# Fitting a nanobody to pyridoxamine 5-phosphate oxidase

The target is a bacterial pyridoxamine 5-phosphate oxidase: MSTNLEQAAQEYRTLLQSFRSLCLATVDETGKPDLSYAPHVLSPKGWFYVFLSDLARHTGLLRASGCASVLLIEAEAQAQEIFVRKRISFQCQAVQVERESKEWGQIMAEFEQQFGEIVTLLKELEDFHLFRLTPESGLFVKGFGQAFSIGGDQLDELQHLAPGPKV

The starting binder is a nanobody: QVQLQESGGGLVQAGGSLRLSCAASGSLLSIIEMGWYRQAPGKLRELVAAITAKGTATYADSVKGRFTISRDNAKNTVYLQMNSLKAEDTAVYYCNARRFVDQVFTDYWGQGTQVTVSS

Predicted structure:
Amino acid sequence: MSTNLEQAAQEYRTLLQSFRSLCLATVDETGKPDLSYAPHVLSPKGWFYVFLSDLARHTGLLRASGCASVLLIEAEAQAQEIFVRKRISFQCQAVQVERESKEWGQIMAEFEQQFGEIVTLLKELEDFHLFRLTPESGLFVKGFGQAFSIGGDQLDELQHLAPGPKV
Amino acid sequence: QVQLQESGGGLVQAGGSLRLSCAASGSLLSIIEMGWYRQAPGKLRELVAAITAKGTATYADSVKGRFTISRDNAKNTVYLQMNSLKAEDTAVYYCNARRFVDQVFTDYWGQGTQVTVSS
């Protein structure tokens, strides 16, 4: 076991917590991708939440497909190695959260605390919807030869990915 | 996508009153605020008053206590009651609706209505 695994896990947690928005990849009914971004809340369970308008294309795509990919990537200006920018990606299931639920109330309070008055205005509009993006698999990259799969019930168990197999 | 039609402008003596109306049509989804701006010749367009979907109003300092914004959600209409009018209130008044979608604010504007305050 490399001592790098323990260090990687700490770097993963730190990086994961550092983002206020995510890049969002969705797919239409023909399999064509769509790319966007949204401010997000990260729950203690490792779940992402986004609050989206019916007018935005990604909202309809999330609702129809029930899936998304998420990317959290360090800014280019902060990258020590542009070819291997530190990043986290997840394959997620997407589920709309009911407006009258306890979950909706709790997460929207967190959105309001983190993002302020804009959320206060948006949450009163019936055409804005909360989605939960639940990671099923993930990848963390921190450098050359330093890529890790992300697993476990809390999405916090790293496994080092070996350099490309000869098969 | 959003069409805004102002009415109620005109010529009025100082100290008088006018009521502006703005009827909105088209899609009003994701409209976070509606309001009034004004522009006098040679000046920048400035906010006069804005009102949120739930009725919270904001006013420019120069009109506080004299102007009142309100909305009738059933008619999709926003009103500006202008009392104690002064010469400096002379301007073209524009209705505005502000949409927020995909992290972008979009402003929709009416054609404007002239308000002229005479001495």

Numbering runs sequentially along each chain, without an antibody scheme. The target's site combines a greasy helix face (Ile118, Leu121, Leu122), acidic side chains (Glu124, Asp127) and a neighboring patch around Tyr37, Leu55 and Ala56. The binder's CDR1 and CDR3 loops span helix and patch, while CDR2 meets the helix.

Every structure and outcome here is computed, with no assay behind it. Each design edits the template, meaning the best binder so far.

## 1. Position 102

Problem: Is glutamate in place of the binder's Asp102 predicted to enhance binding?

Solution: Yes, it is. This CDR3 residue rests against the target's Ala56 before and after, while the binder's Ser30 loses touch with the target's Phe128. Glutamate carries the same charge on a longer arm, which may fit more comfortably, though the contacts show no clear cause. Glu102 joins the template.

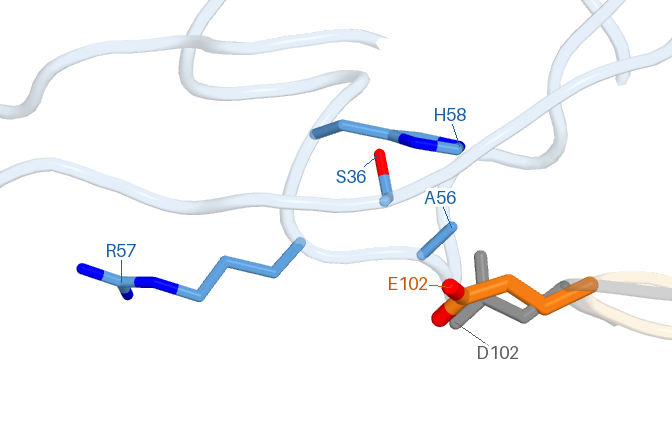
Glutamate (orange, new) in place of Asp102 (gray, old), near target residues Ala56, Arg57 and His58 (blue). Only one of the repeated predictions is pictured each time, with dashes for its possible hydrogen bonds; only those that persist from model to model count as bonds in the text.

## 2. Positions 54 and 102

Problem: Would phenylalanine in place of Lys54, with isoleucine in place of Glu102, disrupt modelled binding?

Solution: Yes, severely, and no reliable pose emerges. In the template, CDR2's Lys54 lies against the target's Glu124, and Glu102 against its Ala56. Both edits trade charge for grease, which may suit these spots poorly, but either could be responsible.

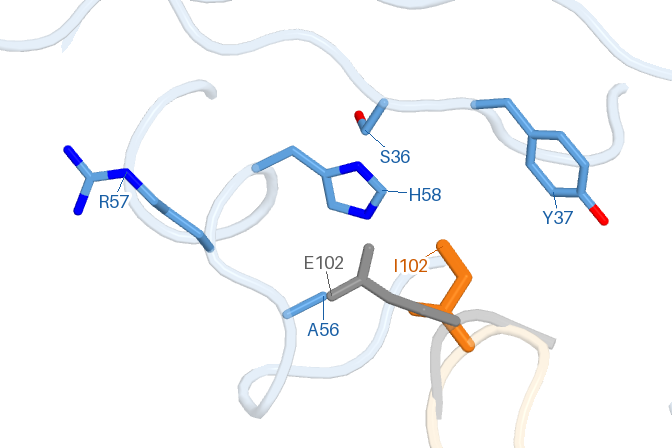
Isoleucine in place of Glu102, near the target's Tyr37, Ala56 and His58.

## 3. Positions 99 and 105

Problem: Is tyrosine in place of both Arg99 and Phe105 expected to raise or lower affinity?

Solution: It is expected to lower it sharply, leaving the binder's placement uncertain. These CDR3 residues had covered the target's Leu55 and Ile118, respectively. A rigid ring may substitute badly for arginine's flexible stem, or the hydroxyl at 105 may be unwelcome beside a nonpolar side chain.

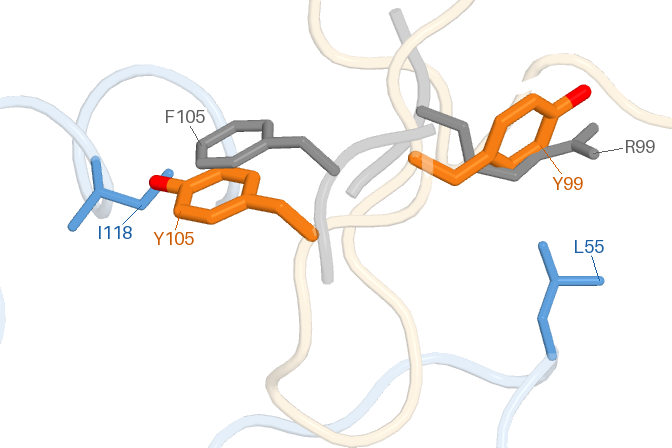
Tyrosine in place of Arg99 and Phe105, with the target's Leu55 and Ile118.

## 4. Positions 29 and 100

Problem: How does alanine in place of Leu29, with isoleucine in place of Phe100, fare in the prediction?

Solution: It fares far worse, with no convincing docked arrangement. CDR1's Leu29 had leaned on the target's Leu55 and Asp127, and CDR3's Phe100 on its Ile118 and Leu122. Both replacements are smaller, so lost hydrophobic coverage is a plausible cause.

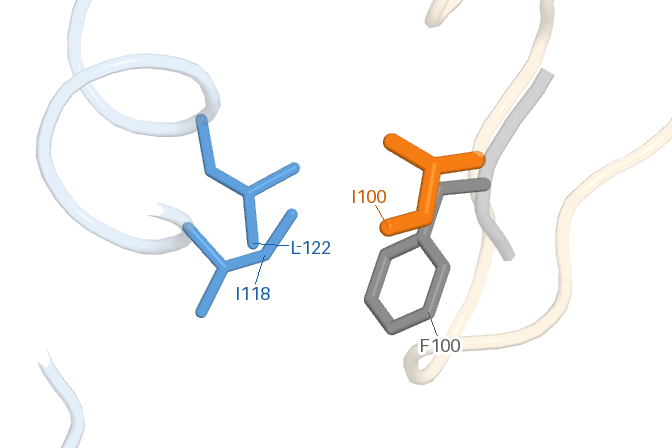
Isoleucine in place of Phe100, beside the target's Ile118 and Leu122.

## 5. Positions 52 and 56

Problem: Does serine in place of Thr52, with arginine in place of Thr56, give the target a stronger predicted partner?

Solution: Yes, a stronger one. Thr52 sat against the target's Leu121, whereas Ser52 hydrogen-bonds to its Glu124. The binder's Thr56 had no consistent contact, and Arg56 now brushes the helix, including the acidic Glu117 and Glu124.

The backbones of the binder's Ala53 and Lys54 also bond to Glu124, and its Glu33 reaches Leu121. CDR2 appears to settle around the target's carboxylate. Both edits enter the template.

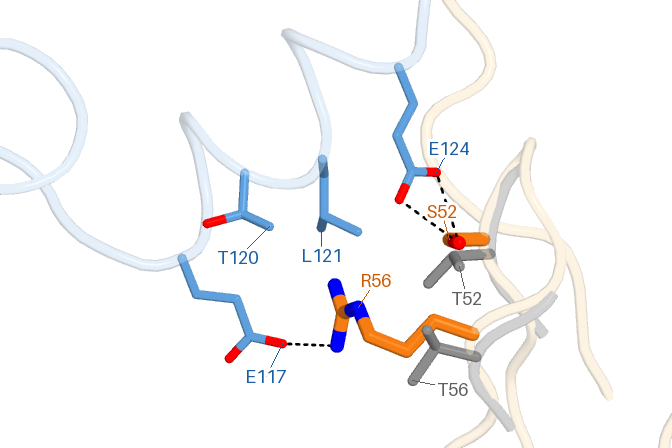
Serine in place of Thr52 and arginine in place of Thr56, facing the target's Glu117, Leu121 and Glu124.

## 6. Positions 33 and 53

Problem: With glutamine in place of Glu33 and phenylalanine in place of Ala53, is the nanobody a stronger binder in the model?

Solution: No, it is predicted to bind about as well. Gln33 touches the target's Leu121 as glutamate did, suggesting that this CDR1 contact needs no charge. Phe53 keeps the backbone bond to the target's Glu124 and reaches its Leu125, without evident benefit. The template stays.

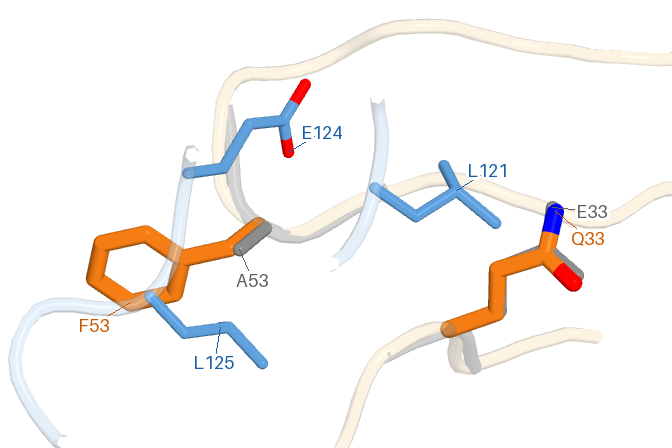
Glutamine in place of Glu33 and phenylalanine in place of Ala53, near the target's Leu121, Glu124 and Leu125.

## 7. Positions 100 and 103

Problem: Is tyrosine in place of Phe100, with glycine in place of Gln103, predicted to enhance binding?

Solution: Yes, it is. Phe100 lay against the target's Leu122, and the slightly longer tyrosine also reaches its Phe128. Gln103 rested on the target's Tyr37 and Pro39, while glycine only grazes Tyr37. The binder's Glu102 gives up a hydrogen bond to the backbone of target Arg57 and meets His58.

Glycine may let CDR3 bend into a better fit, or tyrosine's reach may matter more. Both are carried forward.

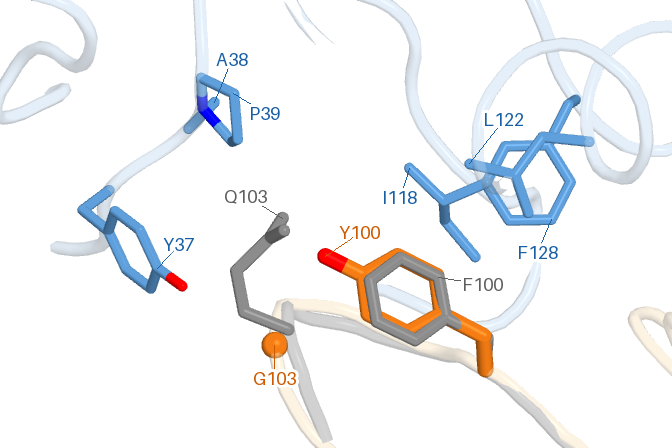
Tyrosine in place of Phe100 and glycine in place of Gln103, with the target's Tyr37, Pro39, Leu122 and Phe128.

## 8. Position 56

Problem: Would tyrosine in place of the binder's Arg56 disrupt modelled binding?

Solution: Yes, predicted binding weakens. In the current template, Arg56 forms a salt bridge with the target's Glu117. Tyrosine lies against the target's Glu124 instead and offers no positive charge. This lone edit suggests that charge pairing is worth more here than a ring's surface.

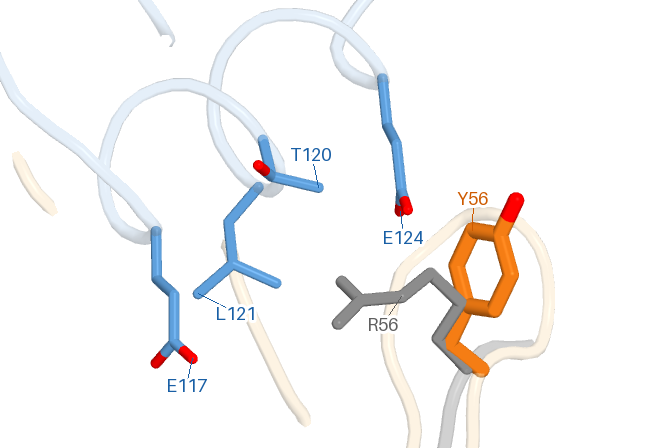
Tyrosine in place of Arg56, near the target's Glu117 and Glu124.

## 9. Position 52

Problem: Is threonine in place of Ser52 expected to raise or lower affinity?

Solution: It is expected to lower it greatly. Threonine keeps the hydrogen bond to the target's Glu124 and adds contact with Leu121. However, the binder's Glu33 leaves Leu121, and its Tyr100 leaves the target's Phe128. The extra methyl group probably acts as a wedge, shifting the binder. This reversal supports a real contribution from serine in design 5.

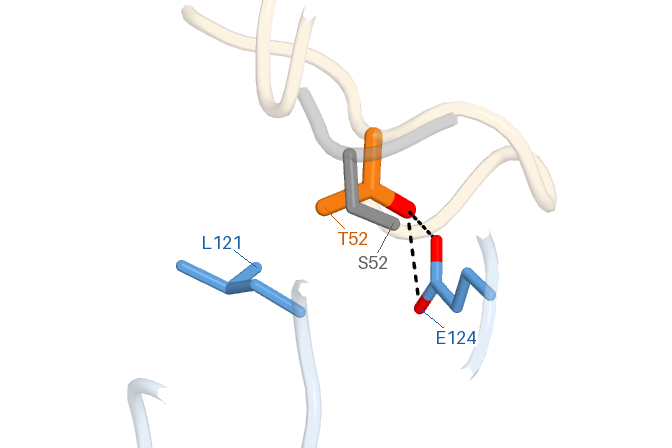
Threonine in place of Ser52, beside the target's Leu121 and Glu124.

## 10. Positions 31 and 100

Problem: How does leucine in place of both Ile31 and Tyr100 fare in the prediction?

Solution: It fares much worse, and the complex has no dependable geometry. CDR1's Ile31 only skimmed the target's Leu125, whereas Tyr100 spanned its Leu122 and Phe128. Losing the ring is the likelier cause, although the edit at 31 could disturb its own loop.

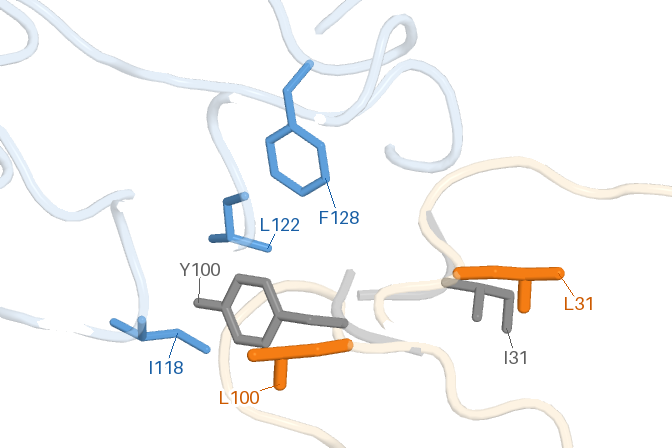
Leucine in place of Tyr100 and Ile31, with the target's Ile118, Leu122 and Phe128.

## 11. Positions 103 and 105

Problem: Does leucine in place of Gly103, with tyrosine in place of Phe105, give the target a stronger predicted partner?

Solution: No, a far weaker one. Leu103 regains contact with the target's Tyr37 and Pro39, and Tyr105 stays on its Ile118. But the binder's Tyr100 shifts from Phe128 toward Ile118, its Val101 leaves the target's Ala56, and the Arg56 salt bridge to Glu117 breaks. The added bulk seems to buy local contact at the expense of the overall fit.

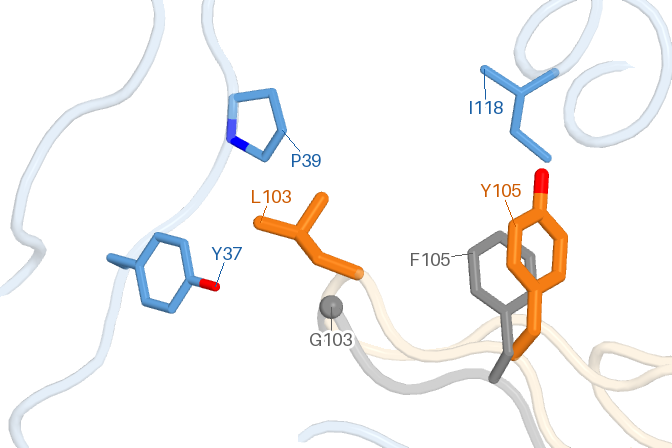
Leucine in place of Gly103 and tyrosine in place of Phe105, near the target's Tyr37, Pro39 and Ile118.

## 12. Positions 30 and 52

Problem: With alanine in place of Ser30 and arginine in place of Ser52, is the nanobody a stronger binder in the model?

Solution: No, it is predicted to be much weaker, with no trustworthy pose. CDR1's Ser30 had hydrogen-bonded to the target's Ser53 and Asp127, and Ser52 to its Glu124. Alanine lacks the hydroxyl, and arginine, despite its complementary charge, may be too large where even threonine fits poorly.

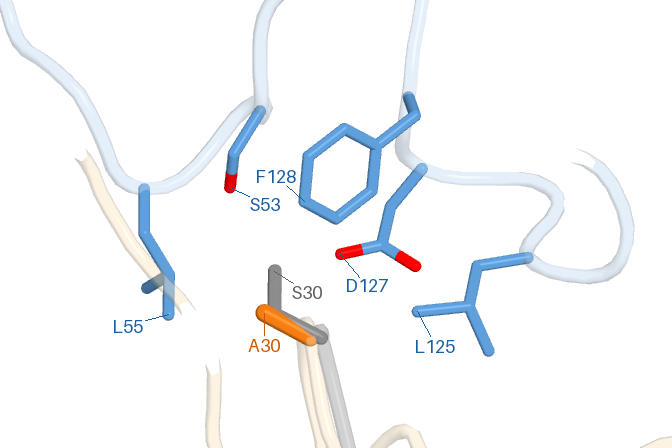
Alanine in place of Ser30, near the target's Ser53 and Asp127.

## 13. Position 100

Problem: Is alanine in place of Tyr100 predicted to enhance binding?

Solution: No, predicted binding drops steeply, and the binder cannot be placed with confidence. A methyl group cannot cover the target's Leu122 and Phe128 as the ring did. With no accompanying edit, this is the clearest evidence that the side chain at 100 anchors the interface.

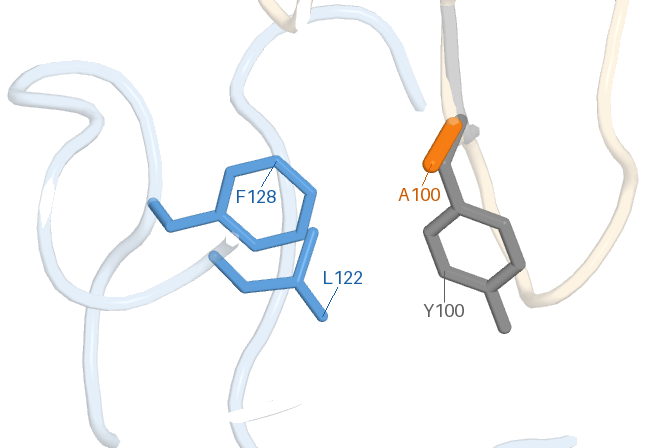
Alanine in place of Tyr100, beside the target's Leu122 and Phe128.

## 14. Positions 32 and 103

Problem: Would phenylalanine in place of both Ile32 and Gly103 disrupt modelled binding?

Solution: Yes, badly, and no credible pose remains. CDR1's Ile32 had nestled against the target's Leu121 and Leu125, while Gly103 just skirted its Tyr37. A large ring could crowd either spot, even where hydrophobic chemistry is appropriate.

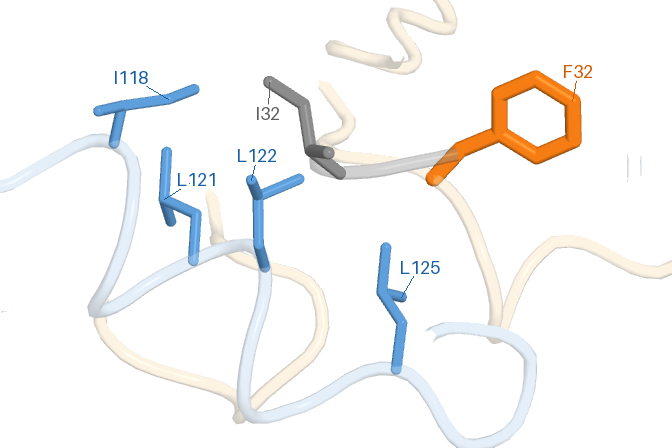
Phenylalanine in place of Ile32, laid onto the template's pose, with the target's Leu121, Leu122 and Leu125.

## 15. Positions 53 and 105

Problem: Is histidine in place of Ala53, with isoleucine in place of Phe105, expected to raise or lower affinity?

Solution: It is expected to do neither. The binder's His53 keeps the backbone bond to the target's Glu124 and reaches Leu125, as phenylalanine did. Ile105 loses the old ring's steady hold on the target's Ile118. That contact may be dispensable, or the edits may offset each other. Neither is kept.

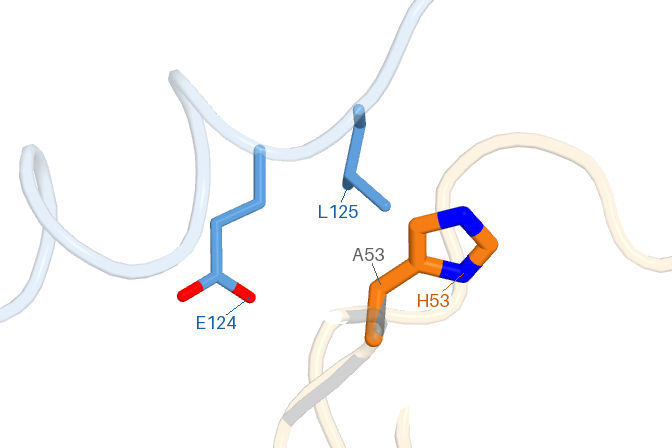
Histidine in place of Ala53, next to the target's Glu124 and Leu125.

## 16. Positions 100 and 103

Problem: How does asparagine in place of Tyr100, with serine in place of Gly103, fare in the prediction?

Solution: It fares far worse, leaving the docking unresolved. Short, polar asparagine seems a poor match for the target's Leu122 and Phe128, which tyrosine covered. Since losing that ring was enough in design 13, we learn little about serine near the target's Tyr37.

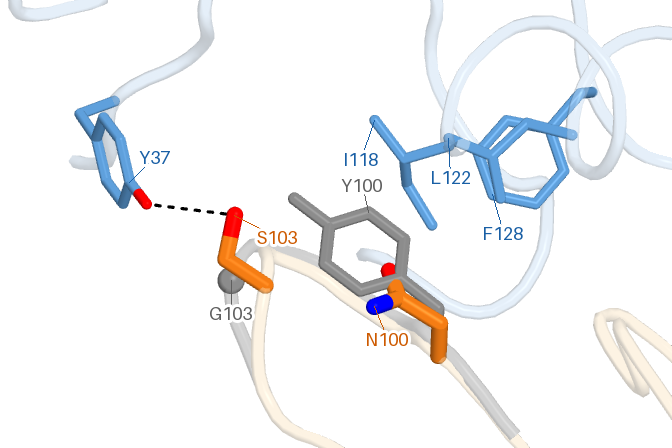
Asparagine in place of Tyr100 and serine in place of Gly103, with the target's Tyr37, Leu122 and Phe128.

## 17. Positions 99 and 102

Problem: Does leucine in place of Arg99, with arginine in place of Glu102, give the target a stronger predicted partner?

Solution: No, a much weaker one, without a well-defined pose. Arg99 had rested on the target's Leu55, and Glu102 on its Ala56 and His58. Reversing the charge beside the target's Arg57 and His58 may be unfavorable, or CDR3 may depend on Arg99 for its shape.

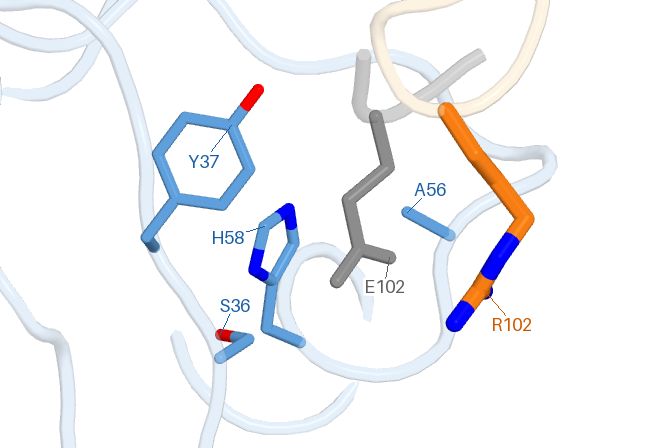
Arginine in place of Glu102, near the target's Tyr37, Ala56 and His58.

## What this target wants

The best binder is design 7, with Ser52, Arg56, Tyr100, Glu102 and Gly103. It has a confidently modelled interface and is predicted to bind far better than the start.

Its sequence is: QVQLQESGGGLVQAGGSLRLSCAASGSLLSIIEMGWYRQAPGKLRELVAAISAKGRATYADSVKGRFTISRDNAKNTVYLQMNSLKAEDTAVYYCNARRYVEGVFTDYWGQGTQVTVSS

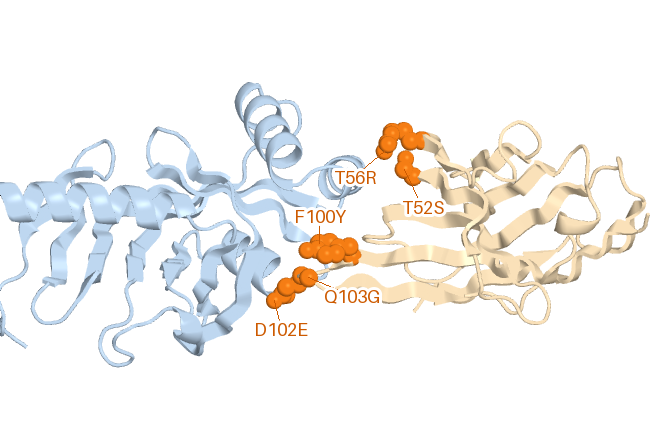
The final complex, with the target pale blue, the binder pale orange and the side chains that differ from the start as orange spheres.

The predictions favor an aromatic ring at binder position 100 against the target's Leu122 and Phe128. In CDR2, they favor a small serine at 52, bonding to the target's Glu124 alongside the backbone of 53 and 54, and arginine at 56 to pair with its Glu117. At 102, glutamate beats aspartate.

With less certainty, since they changed only in paired edits, the predictions favor the binder's Gly103, its Ser30 for hydrogen bonds to the target's Ser53 and Asp127, its Leu29 and Arg99 against Leu55, and its Ile32 against Leu121 and Leu125. Binder positions 33 and 53 look more forgiving.

The predictions argue against removing the ring at 100, enlarging 52 or dropping the charge at 56, and more tentatively against bulky hydrophobic groups at 103 or tyrosine at 105. Extra contact does not appear to help when it displaces the rest of the binder.